User: The target is the large ribosomal subunit protein bL21c from Pelagomonadales, possibly just one domain of it, and the binder is an antibody Fv.

Target sequence: MKYAVIEIGGKQLLVEEGKYYATNRLPHKAGSSLSLQRILLCNDKGRRLVGHPYIENLESVEIKATVLEHFKDSKITVFKMKPKKKTRWTKGHRQAQTRIMIDKIETKPN

Starting heavy chain (HC) and light chain (LC): VH: QVQLQESGPGLVAPSQSLSITCTVSGFSPPYYIDNWVRQPPGKGLEWLGMISTSGETDYNSALKSRLSISKDNSKSQVFLKMNSLHTDDTARYYCARLTPRGRFYWGQGTTLTVSS VL: DIVLTQSPASLSASVGETVTITCRASGNINGRLAWYQQKQGKSPQLLVYYSDRLADGVPSRFSGSGSGTQYSLKINSLQPDDFGSYYCQHHYDSTTTFGGGTKLEIK

Predicted complex (target, then binder):
């Protein structure tokens, strides 16, 4: 089984090959290819690399992703209570997000 | 398995506009990048542009002023529009969907001839 | 846009020979390169992705290699079915351009 723990967009994600994930907005255009740099753990079919906290030898691990889209998250209702005034305004904030696809998780021999 | 099919006008006069529709069917991953590529007779492949699931576009910089890519997700269709056609735009036009692991699934292509 | 320079533009070879086609990128594409085979009148078919991974169903006599700006496709023991055109394509960014192609013909 291939999986890794990465840090991207200020979030830590447990990722698997061929799966999609959302994180905070990244600066890369849709269609861009990424080599992930902040890797805490990688398991490549039992070949396990563990970072302290990040894997320092990035030549030993390769995790590739594709930026698929940028979007706003589902509406989040912000409710703010004040003692003498209760706001009725429930307009949500939509967090800017980026969807990525994990294309490759691989440890490199030697 | 995702399947793509292009349809277009076949023959168009110079200075006119091209519109080609790519119809997508079959199972597809829910997030993808759709691309347009052309190939002049006897020549190589030329990337034209892309559109993301959310509608973000990017274009070949040499052709950008003449290109527009759009889509209708409810009909599973992607559209290529190119203005101010020249005889040099004669080519086979393909749509292709980028899916997981960097794989493109290609349509069969449709031929456009630009001739007076 | 990243420009891919593919060489040779054409190549003649006999069945059973080994050939190598090269693709040079104008900037570092970090192994994000694919190779396609195209038969006349057909759409391109993926051979290799991420520089050196064979697509499903592709014979092991095909192999890709390279890094940075220099990439190659090697075809061992050419078969009659291998004749056609070959293209490299990068996936480094959203502008996924192609090399100029290599026409492989039977000698």
């Amino acid at each position: 089984m291939k999986y890794a723990v990465i840090e991207i967009g200020g979030k830590q994600l447990l990722v698997e090959e061929g799966k999609y994930y959302a994180t905070n907005r990244l600066p890369h255009k849709a269609g861009s290819s990424l080599s992930l740099q902040r890797i805490l753990l990688c398991n490549d079919k039992g070949r396990r690399l563990v970072g302290h906290p990040y894997i320092e030898n990035l030549e030993s691990v390769e995790i590739k992703a594709t930026v698929l889209e940028h979007f706003k998250d589902s509406k989040i209702t912000v409710f703010k209570m004040k003692p003498k005034k209760k706001t009725r305004w429930t307009k949500g904030h939509r967090q800017a997000q980026t969807r990525i696809m994990i294309d490759k998780i691989e440890t490199k021999p030697n | 398995q995702v399947q793509l099919q292009e349809s277009g006008p076949g023959l168009v006069a110079p200075s006119q506009s091209l519109s080609i529709t790519c119809t997508v069917s079959g199972f597809s991953p829910p997030y993808y990048i759709d691309n347009w590529v052309r190939q002049p007779p006897g020549k190589g492949l030329e990337w034209l542009g892309m559109i993301s699931t959310s509608g973000e576009t990017d274009y070949n910089s040499a052709l950008k002023s003449r290109l527009s890519i759009s889509k209708d997700n409810s009909k599973s269709q992607v559209f290529l529009k190119m203005n101010s056609l020249h005889t040099d735009d004669t080519a086979r036009y393909y749509c292709a969907r980028l899916t997981p692991r960097g794989r493109f699934y290609w349509g069969q292509g449709t031929t456009l001839t630009v001739s007076s | 846009d990243i420009v891919l320079t593919q060489s040779p533009a054409s190549l003649s070879a006999s069945v059973g020979e080994t050939v190598t086609i090269t693709c040079r990128a104008s900037g570092n594409i970090n192994g994000r390169l694919a190779w396609y085979q195209q038969k006349q009148g057909k759409s391109p078919q993926l051979l290799v992705y991420y520089s050196d991974r064979l697509a499903d169903g592709v014979p092991s006599r095909f192999s890709g290699s390279g890094s940075g700006t220099q990439y190659s496709l090697k075809i061992n023991s050419l078969q009659p079915d291998d004749f056609g055109s070959y293209y490299c394509q990068h996936h480094y960014d959203s502008t996924t351009t192609f090399g100029g192609g290599t026409k492989l013909e039977i000698k």

Where is the site?

Reply: It lies mostly on the target's strands, around Y20, G31 to S35, K64 to H70 and R99 to K104, plus the loop residues K29 and A30. Binder residues carry an HC or LC label, and numbering runs sequentially along each chain. All structures and outcomes here are computed, and none has experimental support.

User: With the starting design as the reference, what does G to D at LC position 31 do?

Reply: It is predicted to be neutral, so the reference stays. The glycine in CDR-L1 only grazes target K64. The aspartate forms a salt bridge with target K104 but also sits near the like-charged E62, and these effects may cancel. LC N30 adds a hydrogen bond to target K64.

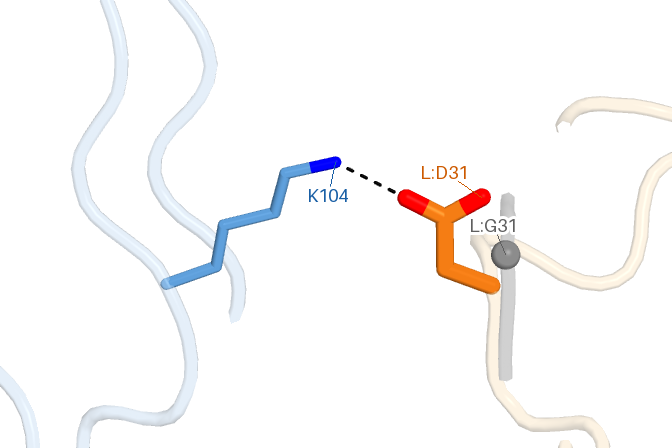
G to D at LC position 31 near target K104, with the old binder laid onto the new pose, the old side chain gray, the new one orange and the target blue. The close-ups each come from a single predicted structure, whose polar contacts are dashed; the description keeps to bonds found in a majority of the models.

User: What about T to D at HC position 99?

Reply: This candidate underperforms in silico and is dropped. The threonine in CDR-H3 makes only slight contact with target M101, and the aspartate variant cannot be placed reliably. An added negative charge may be unwelcome here, but the contacts do not show why.

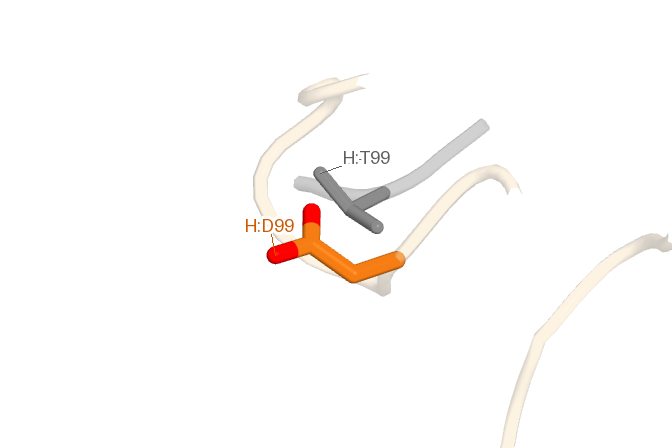
T to D at HC position 99, with no target residue close enough to draw.

User: And I to V at HC position 33?

Reply: The mutation is predicted to be deleterious. The isoleucine in CDR-H1 rests against target L68, while the valine variant has no dependable pose. Valine is a carbon shorter and may fill this hydrophobic contact less well.

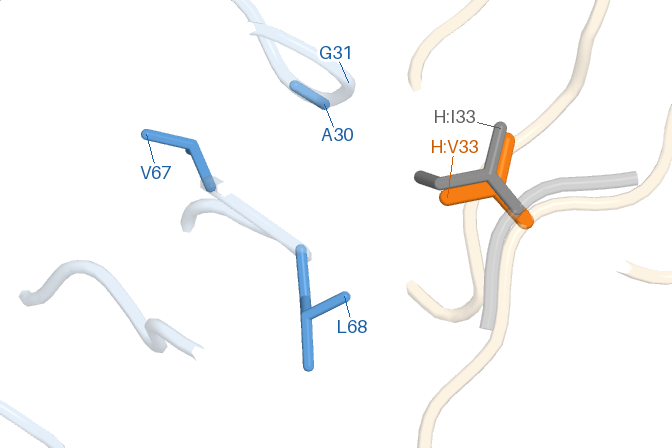
I to V at HC position 33, with target A30, G31, V67 and L68.

User: How does E to H at HC position 56 fare?

Reply: It underperforms the reference in silico. The glutamate in CDR-H2 lies against target A30 and H70 and hydrogen-bonds to the H70 backbone. With histidine, the placement is uncertain. A carboxylate readily accepts a backbone hydrogen bond, which the ring may be unable to reproduce.

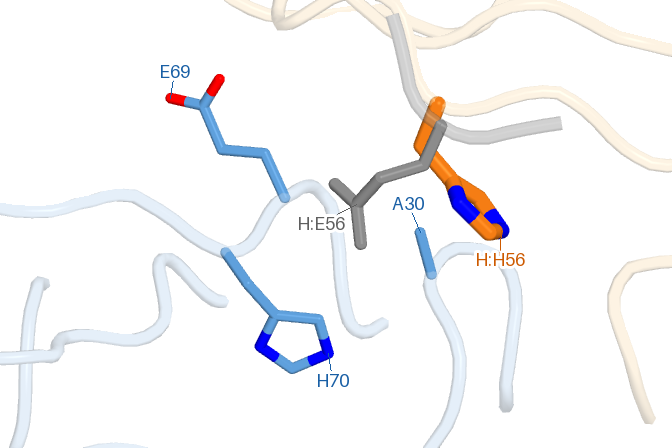
E to H at HC position 56, with target A30, E69 and H70.

User: Suppose E to D at HC position 56 comes with Y to I at LC position 50.

Reply: The pair is predicted to be beneficial, and this candidate becomes the reference. HC D56 keeps the contact with target A30 and the bond to the H70 backbone, though it no longer leans on H70. In CDR-L2, the tyrosine's contact and hydrogen bond with target D103 give way to isoleucine lying against K104, whose long side chain offers a nonpolar surface.

Elsewhere, LC D52 gains a salt bridge to target K104 and HC S54 a backbone hydrogen bond to target E69, while HC Y31 loses touch with E69. This comparison cannot divide the credit between the mutations.

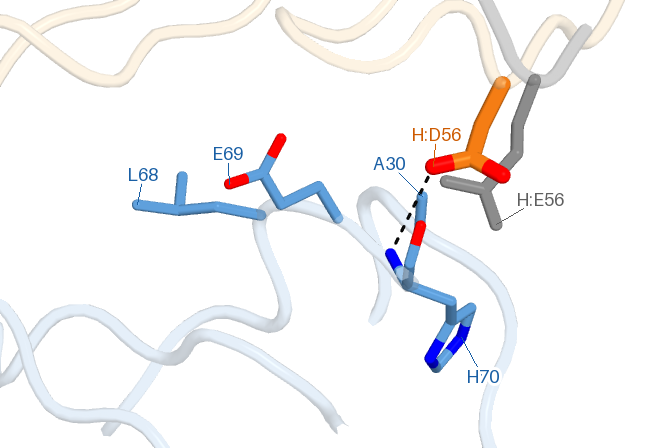
E to D at HC position 56, with target A30, L68, E69 and H70.

User: What happens with S to D at HC position 54 plus R to K at HC position 101?

Reply: That candidate underperforms by a wide margin in silico. The serine nestles against target E69 and hydrogen-bonds with it and with the H70 backbone, whereas the arginine only brushes target M101 and D103. No reliable pose emerges for the variant. Repulsion between aspartate and E69 is plausible, but neither mutation is tested alone.

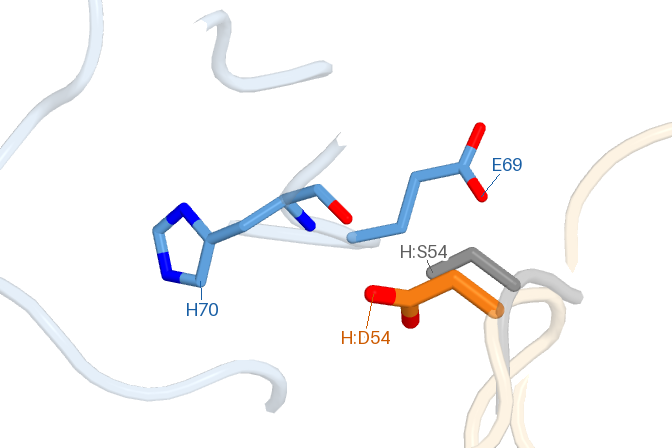
S to D at HC position 54, with target E69 and H70.

User: What does I to Q at HC position 33 give?

Reply: The prediction is strongly deleterious. Glutamine puts a polar amide where isoleucine meets target L68, and the binder can no longer be placed with confidence. Together with the valine result, this suggests that the position needs both hydrophobicity and enough bulk.

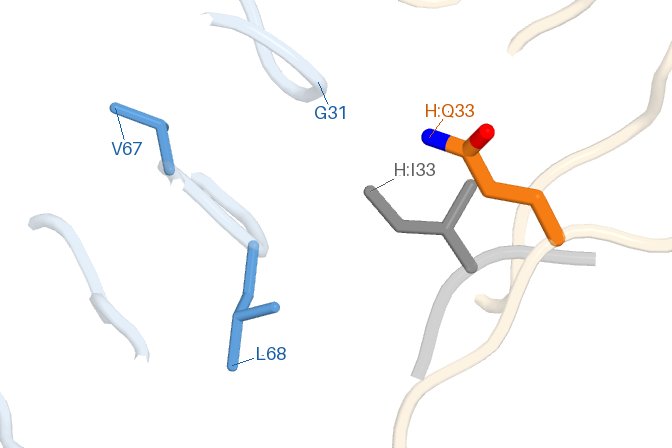
I to Q at HC position 33, with target G31, V67 and L68.

User: How about G to Q at HC position 102?

Reply: It outperforms the reference in silico and takes its place. The glycine in CDR-H3 lightly touches target M101 and D103, and the glutamine lightly touches T66 and D103. An amide could suit these polar neighbors, but the contacts do not explain the gain, and the salt bridge from LC D52 to target K104 even disappears.

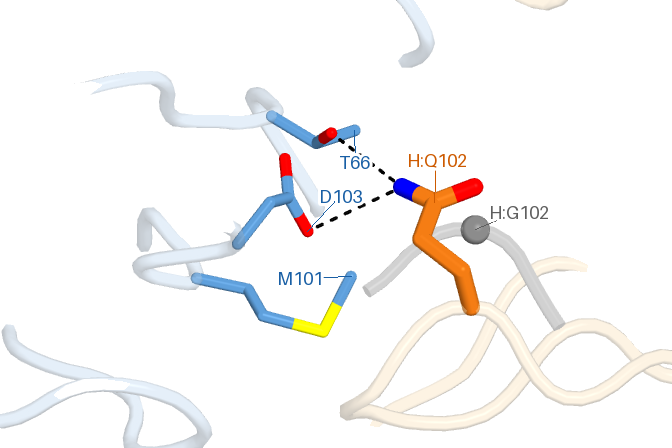
G to Q at HC position 102, with target T66, M101 and D103.

User: Take P to E at HC position 29 together with I to Y at LC position 50.

Reply: The combination is predicted to be deleterious and is not kept. The proline in CDR-H1 has no steady target contact, and the glutamate just reaches target Y20. Where isoleucine lies against target D103 and K104, tyrosine contacts and hydrogen-bonds to D103 but leaves K104. LC H91 gains a backbone hydrogen bond to target S33. Either mutation could be responsible.

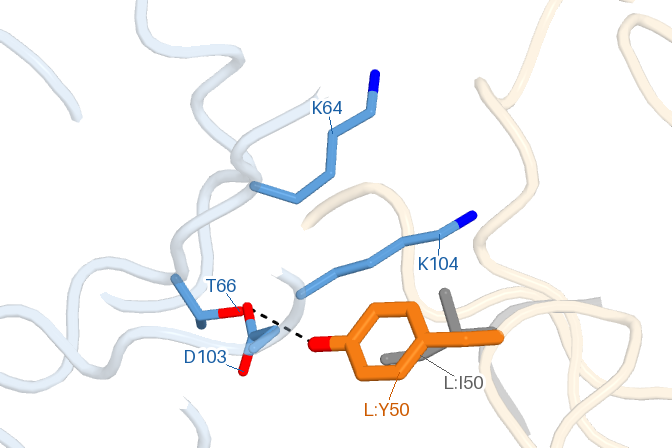
I to Y at LC position 50, with target K64, T66, D103 and K104.

User: And I to Y at LC position 50 alone?

Reply: This also underperforms in silico. The tyrosine keeps isoleucine's contacts with target D103 and K104, adds K64, and hydrogen-bonds to S33 and D103. HC L98, P100 and R101 gain contacts too. However, LC R32 loses its salt bridge to target D103 and its bond to the A65 backbone, and LC Y92 loses a backbone hydrogen bond to target S33.

The ring may disturb its neighbors, though that is an inference. Isoleucine is favored in this background even though tyrosine touches more of the target.

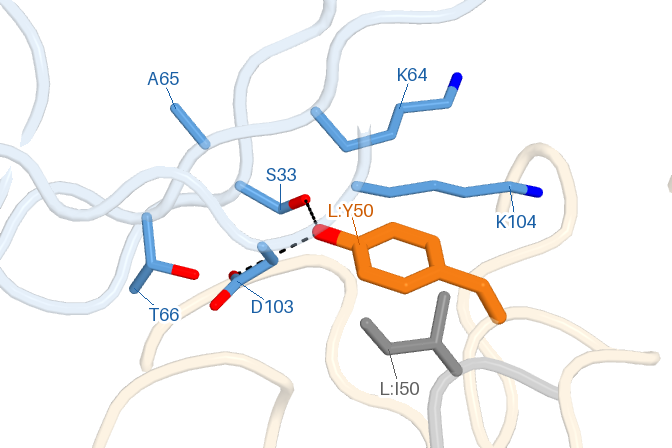
I to Y at LC position 50, with target S33, K64, A65, T66, D103 and K104.

User: What about P to E at HC position 29 by itself?

Reply: It is predicted to be deleterious. Neither residue holds a steady target contact, and HC Y31 actually gains a contact with target E69 and a hydrogen bond to R99. The contacts leave the result unexplained, although proline's rigidity may help shape the loop.

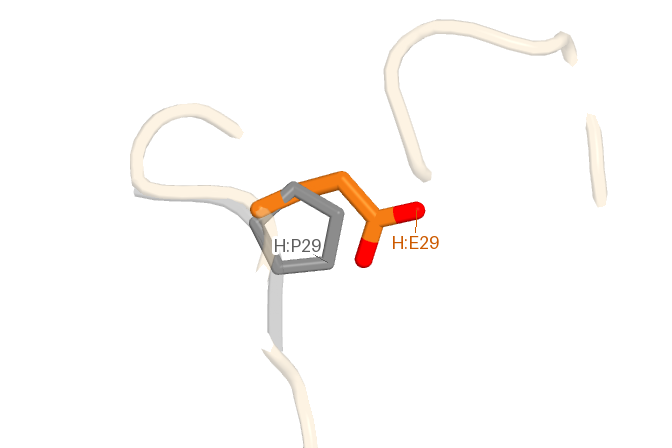
P to E at HC position 29, with no target residue close enough to draw.

User: How does P to E at HC position 100 do alongside R to I at LC position 32?

Reply: In silico, the candidate underperforms. The proline sits against target Y20 and M101, and glutamate retains only Y20. The arginine in CDR-L1 lies along target S33 and the like-charged K64, hydrogen-bonds to T66 and the L34 and A65 backbones, and forms a salt bridge with D103. Isoleucine cannot make those polar bonds and merely skims S33, K64 and D103. LC S94 also loses contact with target G31. Both mutations remove interactions, so neither can be singled out.

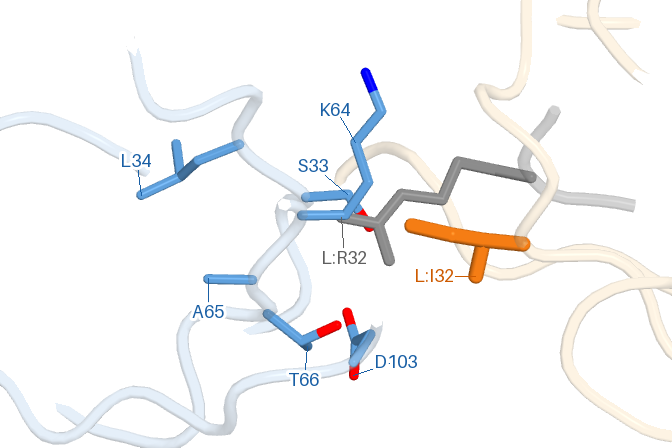
R to I at LC position 32, with target S33, L34, K64, A65, T66 and D103.

User: What is the effect of S to D at LC position 94?

Reply: It is predicted to be strongly deleterious. The serine in CDR-L3 fits against target G31, while aspartate makes only a glancing contact with K29. LC R32 loses its bonds to the target's L34 and A65 backbones and its salt bridge to D103. New contacts from HC Y31, HC D56 and LC D52 do not compensate. A larger, charged side chain may fit poorly beside G31 and shift the light chain.

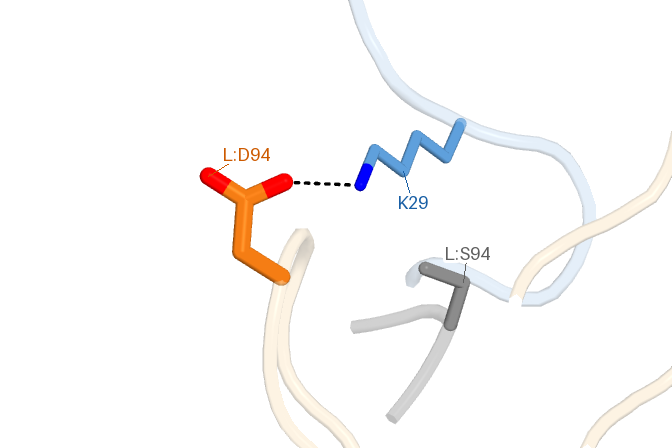
S to D at LC position 94 near target K29, with the old binder laid onto the new pose.

User: Does G to D at LC position 31 behave differently on the current reference?

Reply: The prediction is again neutral, and the glycine stays. Its faint contact with target K64 is replaced by an aspartate near the like-charged E62, this time without a salt bridge. The position seems to tolerate the acid without profiting from it.

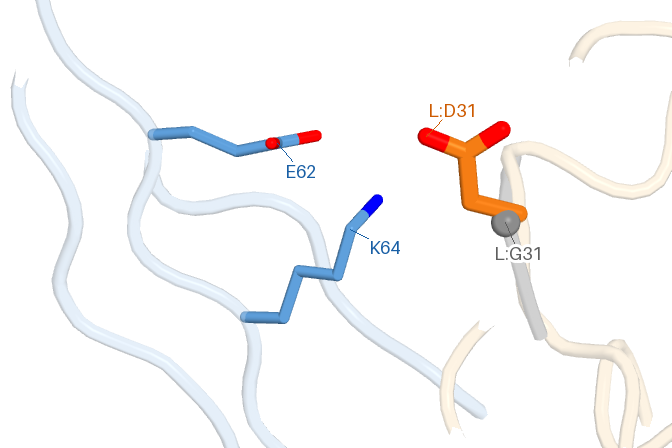
G to D at LC position 31, with target E62 and K64.

User: And T to K at HC position 99?

Reply: This candidate outperforms the reference in silico and replaces it. Lysine, like threonine, hardly touches target M101, but its neighbors engage: HC L98 meets target M101, HC P100 meets G18, and the HC R101 backbone hydrogen-bonds to D103. HC P30 loses contact with target Y20, and LC R32 gives up its bond to the A65 backbone and its D103 salt bridge.

Similar shifts accompany tyrosine at LC position 50, so they cannot fully explain the gain. Since aspartate here is deleterious in the predictions, charge may matter indirectly.

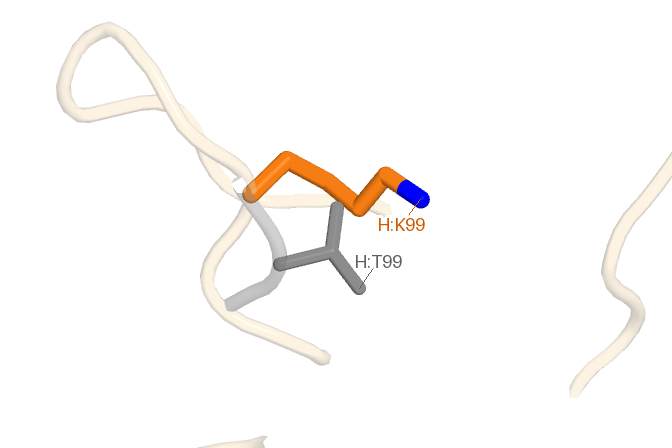
T to K at HC position 99, with no target residue close enough to draw.

User: What about P to M at HC position 29 with Y to L at HC position 31?

Reply: The pair underperforms heavily in silico and is discarded. In this reference the proline touches target Y20, whereas methionine finds no steady partner. The tyrosine spans target Y20, L68 and R99, and leucine keeps only R99. LC S94 also loses its backbone hydrogen bond with target G31. CDR-H1 probably suffers from covering less surface, though the mutations' shares are unknown.

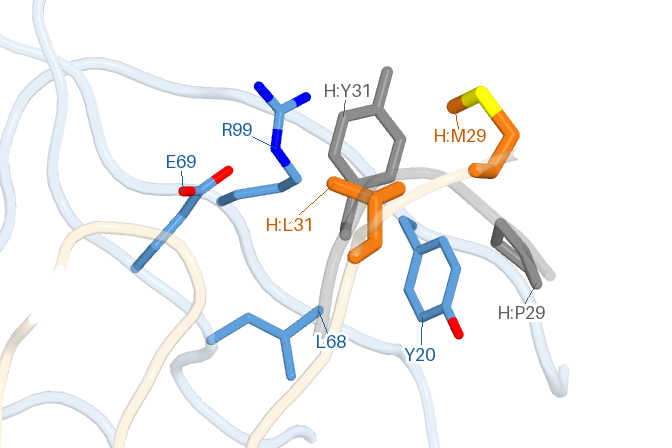
Y to L at HC position 31 and P to M at HC position 29, with target Y20, L68, E69 and R99.

User: Which design comes out best, and what does this target want?

Reply: The best carries E to D at HC position 56, T to K at HC position 99, G to Q at HC position 102 and Y to I at LC position 50. It far outperforms the start in silico, with a moderately confident predicted interface.

Final sequences: VH: QVQLQESGPGLVAPSQSLSITCTVSGFSPPYYIDNWVRQPPGKGLEWLGMISTSGDTDYNSALKSRLSISKDNSKSQVFLKMNSLHTDDTARYYCARLKPRQRFYWGQGTTLTVSS VL: DIVLTQSPASLSASVGETVTITCRASGNINGRLAWYQQKQGKSPQLLVYISDRLADGVPSRFSGSGSGTQYSLKINSLQPDDFGSYYCQHHYDSTTTFGGGTKLEIK

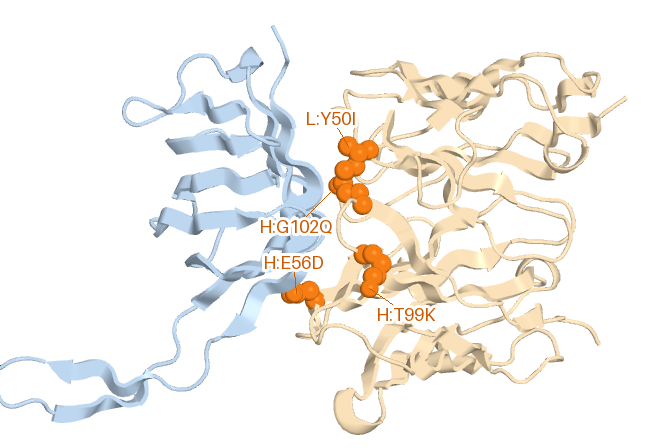
The whole final complex, with the target pale blue, the binder pale orange and the side chains that differ from the start as orange spheres.

The predictions favor ring-shaped and hydrophobic side chains over target Y20, L68 and M101, supplied by HC P29, Y31, I33 and P100. Along target E69 and H70, they favor compact hydrogen-bonding residues, HC S54 and D56, while HC D58 pairs with target K29. In CDR-H3, they prefer lysine at position 99 and glutamine at 102, which in the final model bonds to target S33 and T66.

On the light chain, the favored arrangement has R32 hydrogen-bonding along target S33 to S35, the Y92 backbone pairing with target S33, a small S94 against target G31, and an aliphatic I50 against target K64, D103 and K104.

The predictions argue against a smaller or polar residue at HC position 33, histidine at HC position 56, tyrosine at LC position 50, and acids at HC positions 29 and 99 or LC position 94. Changes at HC positions 31, 54, 100 and 101 and LC position 32 are disfavored only in pairs, so their individual costs remain uncertain.